Researcher: The target is a BrnT family toxin from Caulobacterales: MKVGFDPGKDASNRAKHGLSLADADLGDWKAAFIALDDRRDYGEFRWYAYLPIDGRVHVAIYTERGDVTWMISLRRANAREVRKYDELRRR

The starting minibinder is: QSNLRLKDEGNYLIVTIKGGPEYTINKGQPSLETVRLIKKIRDLLSEKDKKIFWEKIKQINKQ

A model of the two together, with the target as the first chain:
Amino acid sequence: MKVGFDPGKDASNRAKHGLSLADADLGDWKAAFIALDDRRDYGEFRWYAYLPIDGRVHVAIYTERGDVTWMISLRRANAREVRKYDELRRR
Amino acid sequence: QSNLRLKDEGNYLIVTIKGGPEYTINKGQPSLETVRLIKKIRDLLSEKDKKIFWEKIKQINKQ
Repeated sequence: MKVGFDPGKDASNRAKHGLSLADADLGDWKAAFIALDDRRDYGEFRWYAYLPIDGRVHVAIYTERGDVTWMISLRRANAREVRKYDELRRR
Repeated sequence: QSNLRLKDEGNYLIVTIKGGPEYTINKGQPSLETVRLIKKIRDLLSEKDKKIFWEKIKQINKQ
């Protein structure tokens, strides 16, 4: 897949979460659960995904720009989010 | 008037833009393909119609 991001956002994400936004390309998007991020009107559609990367569930915030998955943030899922992912997988 | 027509048809949302093609959005769990289609449709809409479309997608996502 094609992954893009702002270098400044990538630096911030690494500082906050210990992950590069580029790591989303390693994710298992076929196993991801994607939902609209409707917390406010961003002027564009934003999406969040429970995304497995190397067997660990992550939370990705992203938008689409053409055929590029434009990453905004990426972090490891907390225990509640892992349980939610496991619940969604059983459906 | 709005050039956007939205029709709920079971598990699908049918999107028609006046003078343009018809698009079909699956209402189920979004895939990357569905997300990209939603972006494509939004980019074709007037600012007024973008807001209408946003509210509809938000409604579907909560189901």

Modeller: All structures and outcomes here are computed predictions about the interface, not measurements.

Researcher: What does V35M do in the binder's first helix?

Modeller: The starting design has no reliable placement on the target, so Val35 has no assignable partners. Predicted affinity is about the same. The placement remains uncertain, and the start stays the incumbent, our best so far.

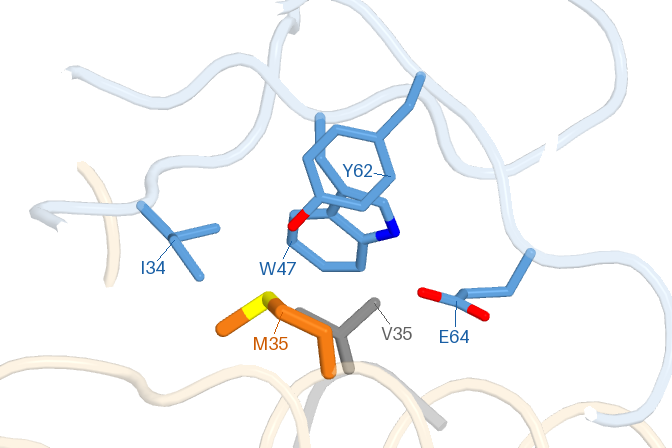
V35M near target Ile34, Trp47, Tyr62 and Glu64, with the old side chain gray, the new one orange and target residues blue. Dashes in these pictures mark polar contacts in a single prediction; only those that persist from model to model count as bonds in the text.

Researcher: And R42K, in the same helix?

Modeller: Arg42's partners are likewise unknown. The prediction hardly moves, and exchanging one positive side chain for another leaves the docking unresolved.

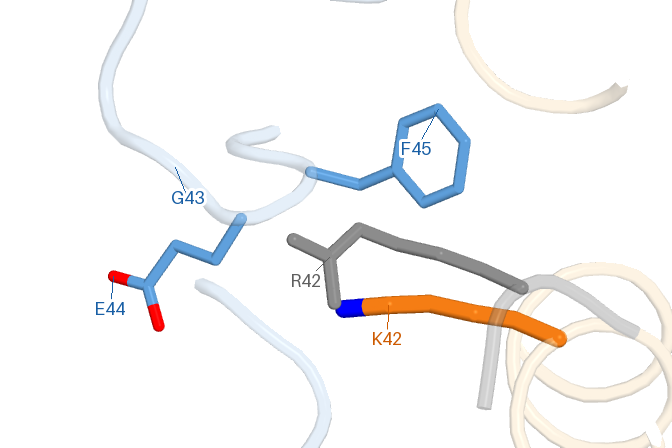
R42K near target Gly43, Glu44 and Phe45.

Researcher: What about K62T, in the binder's tail?

Modeller: Lys62 cannot be placed against the target either. Threonine is predicted to be harmless, but brings no definite pose and is not kept.

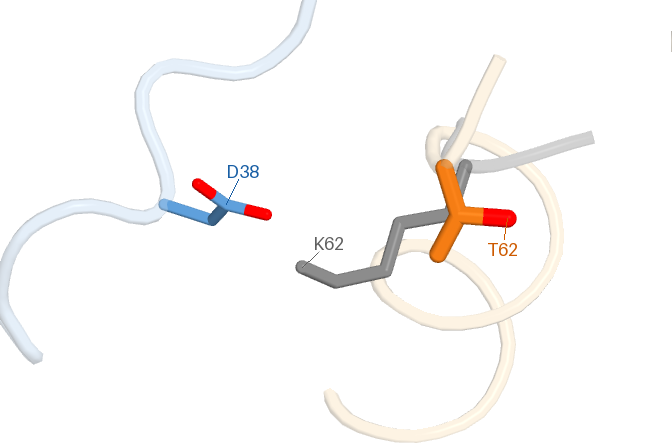
K62T near target Asp38.

Researcher: W54K puts a charge in the second helix.

Modeller: Trp54 has no dependable contacts to compare. This variant comes out roughly level in the prediction, still without a settled position.

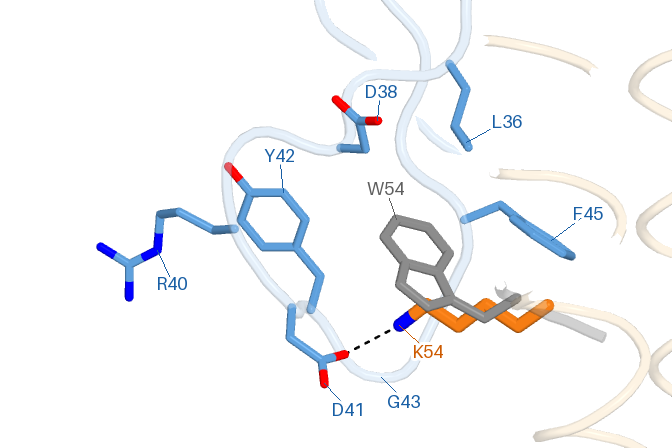
W54K near target Leu36, Asp38, Arg40 and Phe45.

Researcher: R36E reverses a charge in the first helix.

Modeller: What binder Arg36 touches is unclear. The variant is predicted to bind more weakly, though with both poses uncertain, contacts cannot say why.

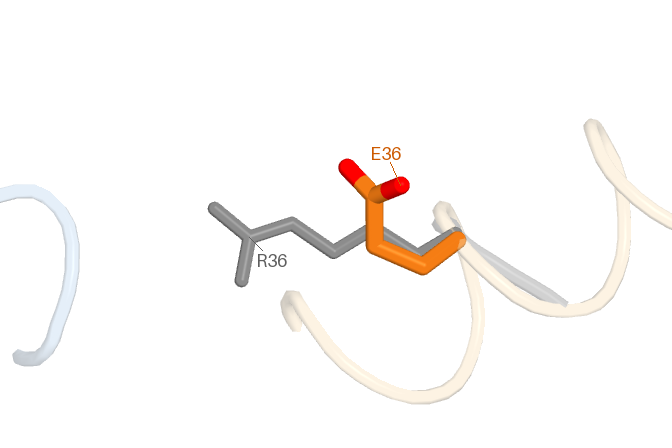
R36E, with the old binder laid onto the new pose and no target residue close enough to draw.

Researcher: How does R42W fare?

Modeller: It replaces the first helix's Arg42, still without defined partners. Predicted affinity rises sharply, making this the incumbent. The binder now docks convincingly, with Trp42 against target Phe45. A broad aromatic face probably offers packing that neither arginine nor lysine supplies.

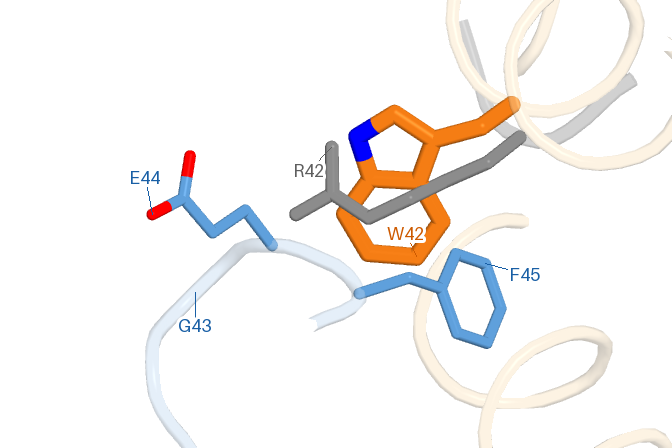
R42W near target Gly43, Glu44 and Phe45.

Researcher: What happens with I57K, in the second helix?

Modeller: Ile57 also rests on target Phe45. The change is predicted to destabilize the complex greatly. The defined pose disappears, probably because lysine brings a charge into a hydrophobic cluster.

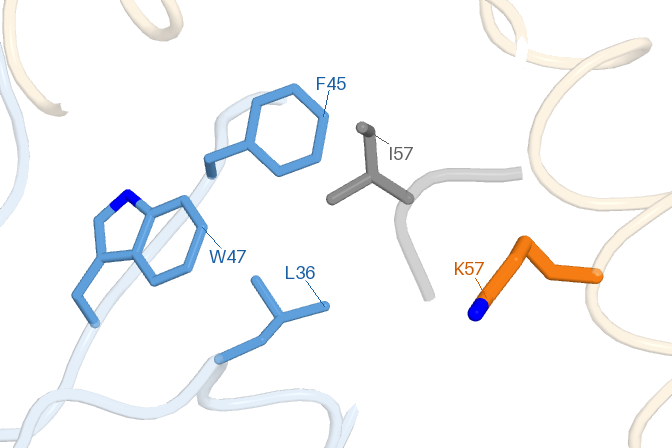
I57K laid onto the earlier design's pose, near target Leu36, Phe45 and Trp47.

Researcher: And F53I, one turn earlier?

Modeller: Phe53 is another partner of target Phe45. The variant comes out behind in the prediction. Ile53 only grazes that ring, and binder Trp54 loses target Leu36, suggesting that the smaller side chain underfills the cluster.

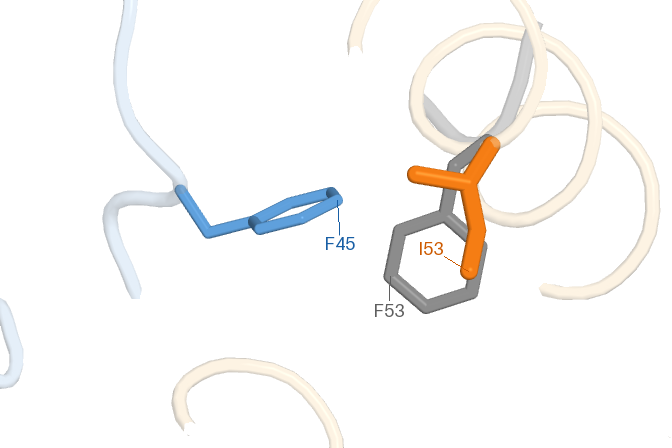
F53I beside target Phe45.

Researcher: W54Y exchanges aromatics next door.

Modeller: Trp54 lies against target Leu36 and Phe45. This variant is predicted to bind more tightly and becomes the incumbent. Tyr54 keeps the same partners, so contacts alone don't explain the gain; its smaller ring may fit more comfortably.

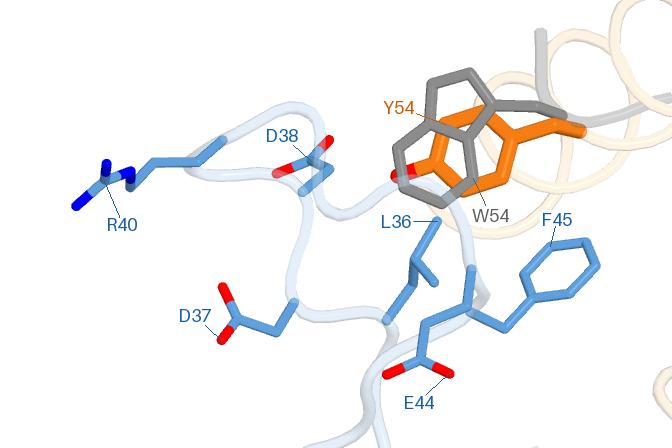
W54Y near target Leu36, Asp38, Arg40 and Phe45.

Researcher: What about Q29E+W42Y+Y54F?

Modeller: Gln29, in the loop before the first helix, touches target Phe33 and hydrogen-bonds to the Ile34 backbone. Trp42 meets target Gly43 and Phe45, and Tyr54 meets target Leu36 and Phe45. Predicted affinity falls steeply. Glu29 trades its predecessor's contacts for a salt bridge to target Arg91, while both new rings retain only Phe45. Any of these losses could matter, and their effects cannot be separated.

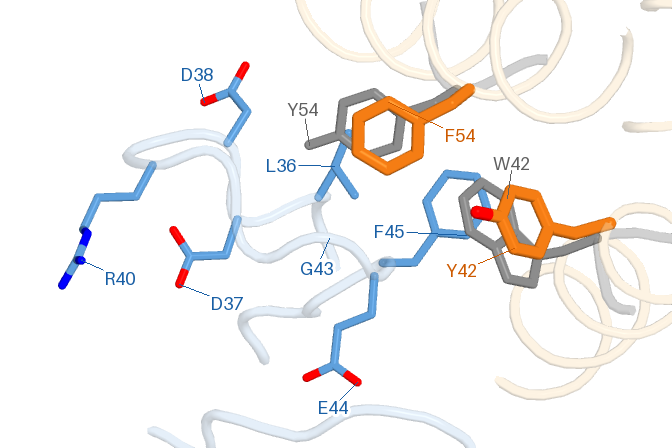
Y54F and W42Y near target Leu36, Gly43 and Phe45.

Researcher: R36K keeps a positive charge in the first helix.

Modeller: Arg36 leans on target Glu64, forms a salt bridge with it and hydrogen-bonds to Thr69. The change is predicted to be helpful and joins the incumbent. Lys36 preserves those interactions and adds a hydrogen bond to the target's Asp67 backbone, while binder Leu32 gains target Tyr62. The shorter side chain may let the helix settle closer.

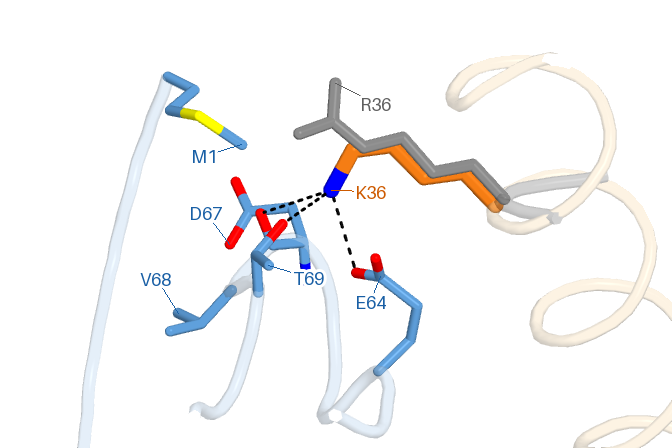
R36K near target Glu64, Asp67 and Thr69.

Researcher: What does E47P do, early in the second helix?

Modeller: Glu47 makes no lasting contact with the target. Predicted affinity is essentially unchanged, so the incumbent stays. Proline finds no steady partner either, which may explain the tolerance, although binder Asn61 loses target Ala35.

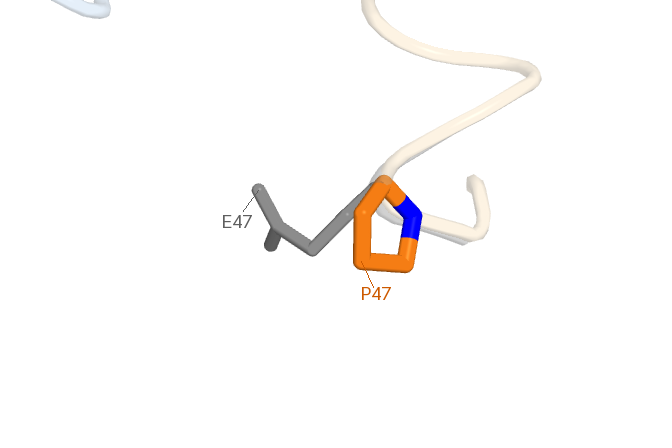
E47P, with no target residue close enough to draw.

Researcher: And P30Y, in the loop before the first helix?

Modeller: Pro30 sits against target Ile34. The variant is predicted to bind more weakly. Tyr30 reaches target Ile34 and Trp47, and binder Val35 gains Ile34, but Tyr54 and Asn61 lose their packing with target Leu36 and Ala35, respectively. The added bulk may shift the binder at the second helix's expense.

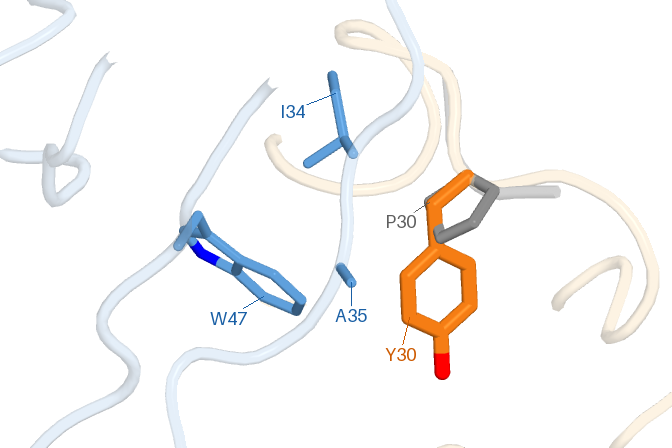
P30Y near target Ile34, Ala35 and Trp47.

Researcher: How about P30D?

Modeller: It replaces the same proline on target Ile34, and is predicted to be very harmful. Asp30 still touches Ile34 and adds a backbone-to-backbone hydrogen bond, and binder Val35 reaches Ile34 too. However, Gln29 and Lys36 lose their hydrogen bonds to the target backbone, and Asn61 leaves target Ala35. Both replacements suggest that proline's rigidity holds the loop in a useful shape.

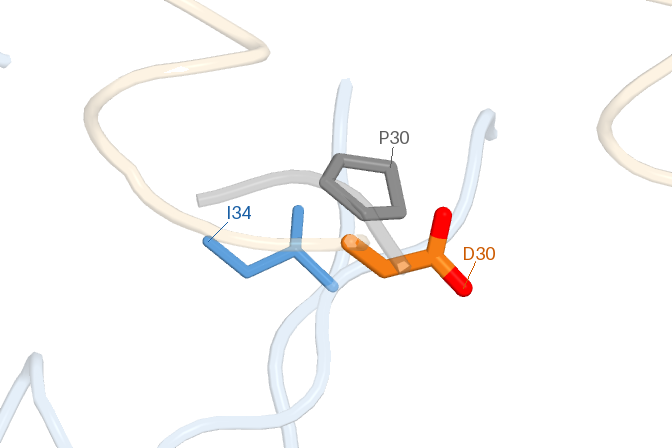
P30D beside target Ile34.

Researcher: What comes of W42R+Y54F+N61Y?

Modeller: Trp42 and Tyr54 share target Phe45, with Tyr54 also on Leu36. Asn61, ending the second helix, touches target Ala35 and Leu36 and hydrogen-bonds to the latter's backbone. The variant comes out far behind in the prediction. Arg42 keeps Phe45 and bonds to the target's Gly43 backbone, while Phe54 keeps only Phe45. Tyr61 pairs backbones with target Leu36 and meets Trp47. Poorer packing at positions 42 and 54 is a plausible cause, but no change is isolated here.

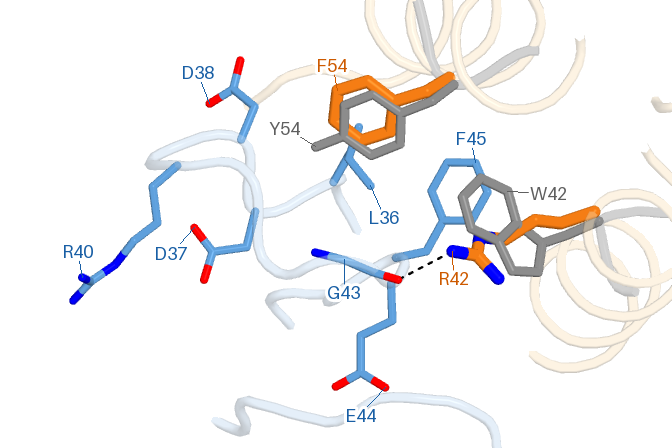
Y54F and W42R near target Leu36, Gly43 and Phe45.

Researcher: And L32P+K58R+N61F?

Modeller: Leu32, early in the first helix, contacts target Trp29 and Tyr62. Lys58, in the second, lies along target Leu36 and Asp38, and Asn61 engages Ala35 and Leu36 as before. Together the changes are predicted to stabilize the complex, and all are kept. Pro32 nestles against target Trp29 and Ile34, Arg58 adds a salt bridge to Asp38, and Phe61 meets target Trp47 while making a backbone hydrogen bond with Leu36. Charge pairing and nonpolar packing may both contribute, but no single change earns the credit.

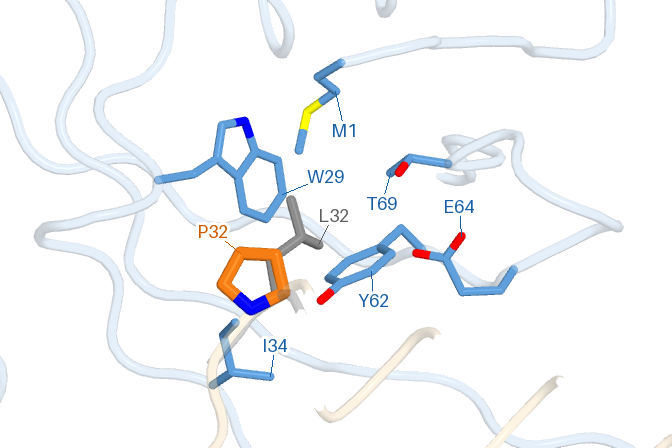
L32P near target Trp29, Ile34 and Tyr62.

Researcher: What does V35K do in the first helix?

Modeller: Val35 is tucked against target Trp47, Tyr62 and Glu64. Predicted affinity falls. Lys35 keeps those partners, adding a hydrogen bond to Tyr62 and a salt bridge to Glu64, and binder Gln29, Pro30 and Lys36 gain packing with target Ile34, Trp47 and Gly66, respectively. Yet Pro32 loses target Trp29 and Ile34, and Lys36 loses its packing against Glu64. That rearrangement, or partly burying a charge, may outweigh the new bonds.

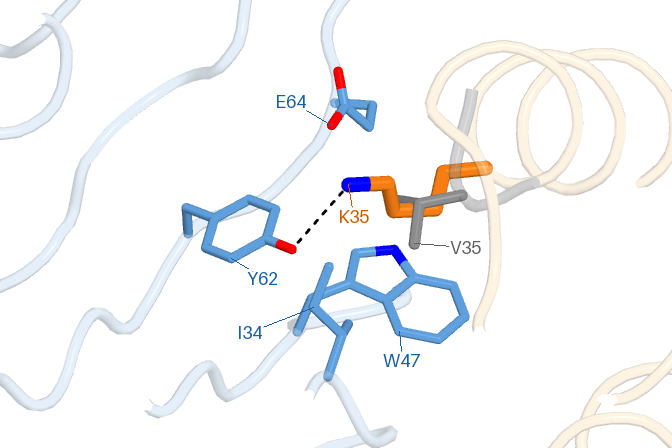
V35K near target Ile34, Trp47, Tyr62 and Glu64.

Researcher: Which design is best overall?

Modeller: The incumbent carrying L32P+R36K+R42W+W54Y+K58R+N61F. It has a confidently modelled interface and is predicted to bind far more tightly than the start.

Its sequence is: QSNLRLKDEGNYLIVTIKGGPEYTINKGQPSPETVKLIKKIWDLLSEKDKKIFYEKIRQIFKQ

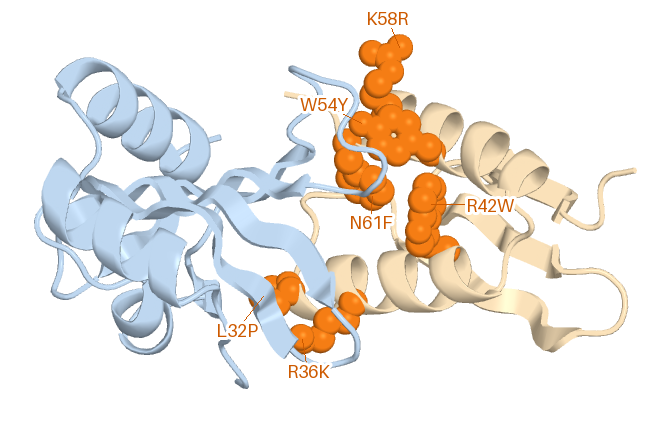
The final complex, with the target pale blue, the binder pale orange and side chains that differ from the start as orange spheres.

Researcher: What does this target want from a binder?

Modeller: The predictions favor a hydrophobic cluster around target Phe45, built from binder Ile38, Trp42, Phe53, Tyr54 and Ile57. Tryptophan at 42 has the clearest support, and tyrosine is preferred to tryptophan at 54. Nearby, binder Val35, Ile38 and Phe61 give target Trp47 nonpolar cover.

They also favor positive side chains facing the target's acids: Lys36 at Glu64 and Arg58 at Asp38. Around target Ile34, binder Gln29 supplies a hydrogen bond while Pro30 and Pro32 provide compact packing. Pro32, Arg58 and Phe61 are supported only as a group.

The predictions argue against lysine at binder positions 35 or 57, shrinking Phe53, and replacing Pro30 with a bulky or acidic residue. An added contact can accompany weaker predicted binding when established ones are lost elsewhere.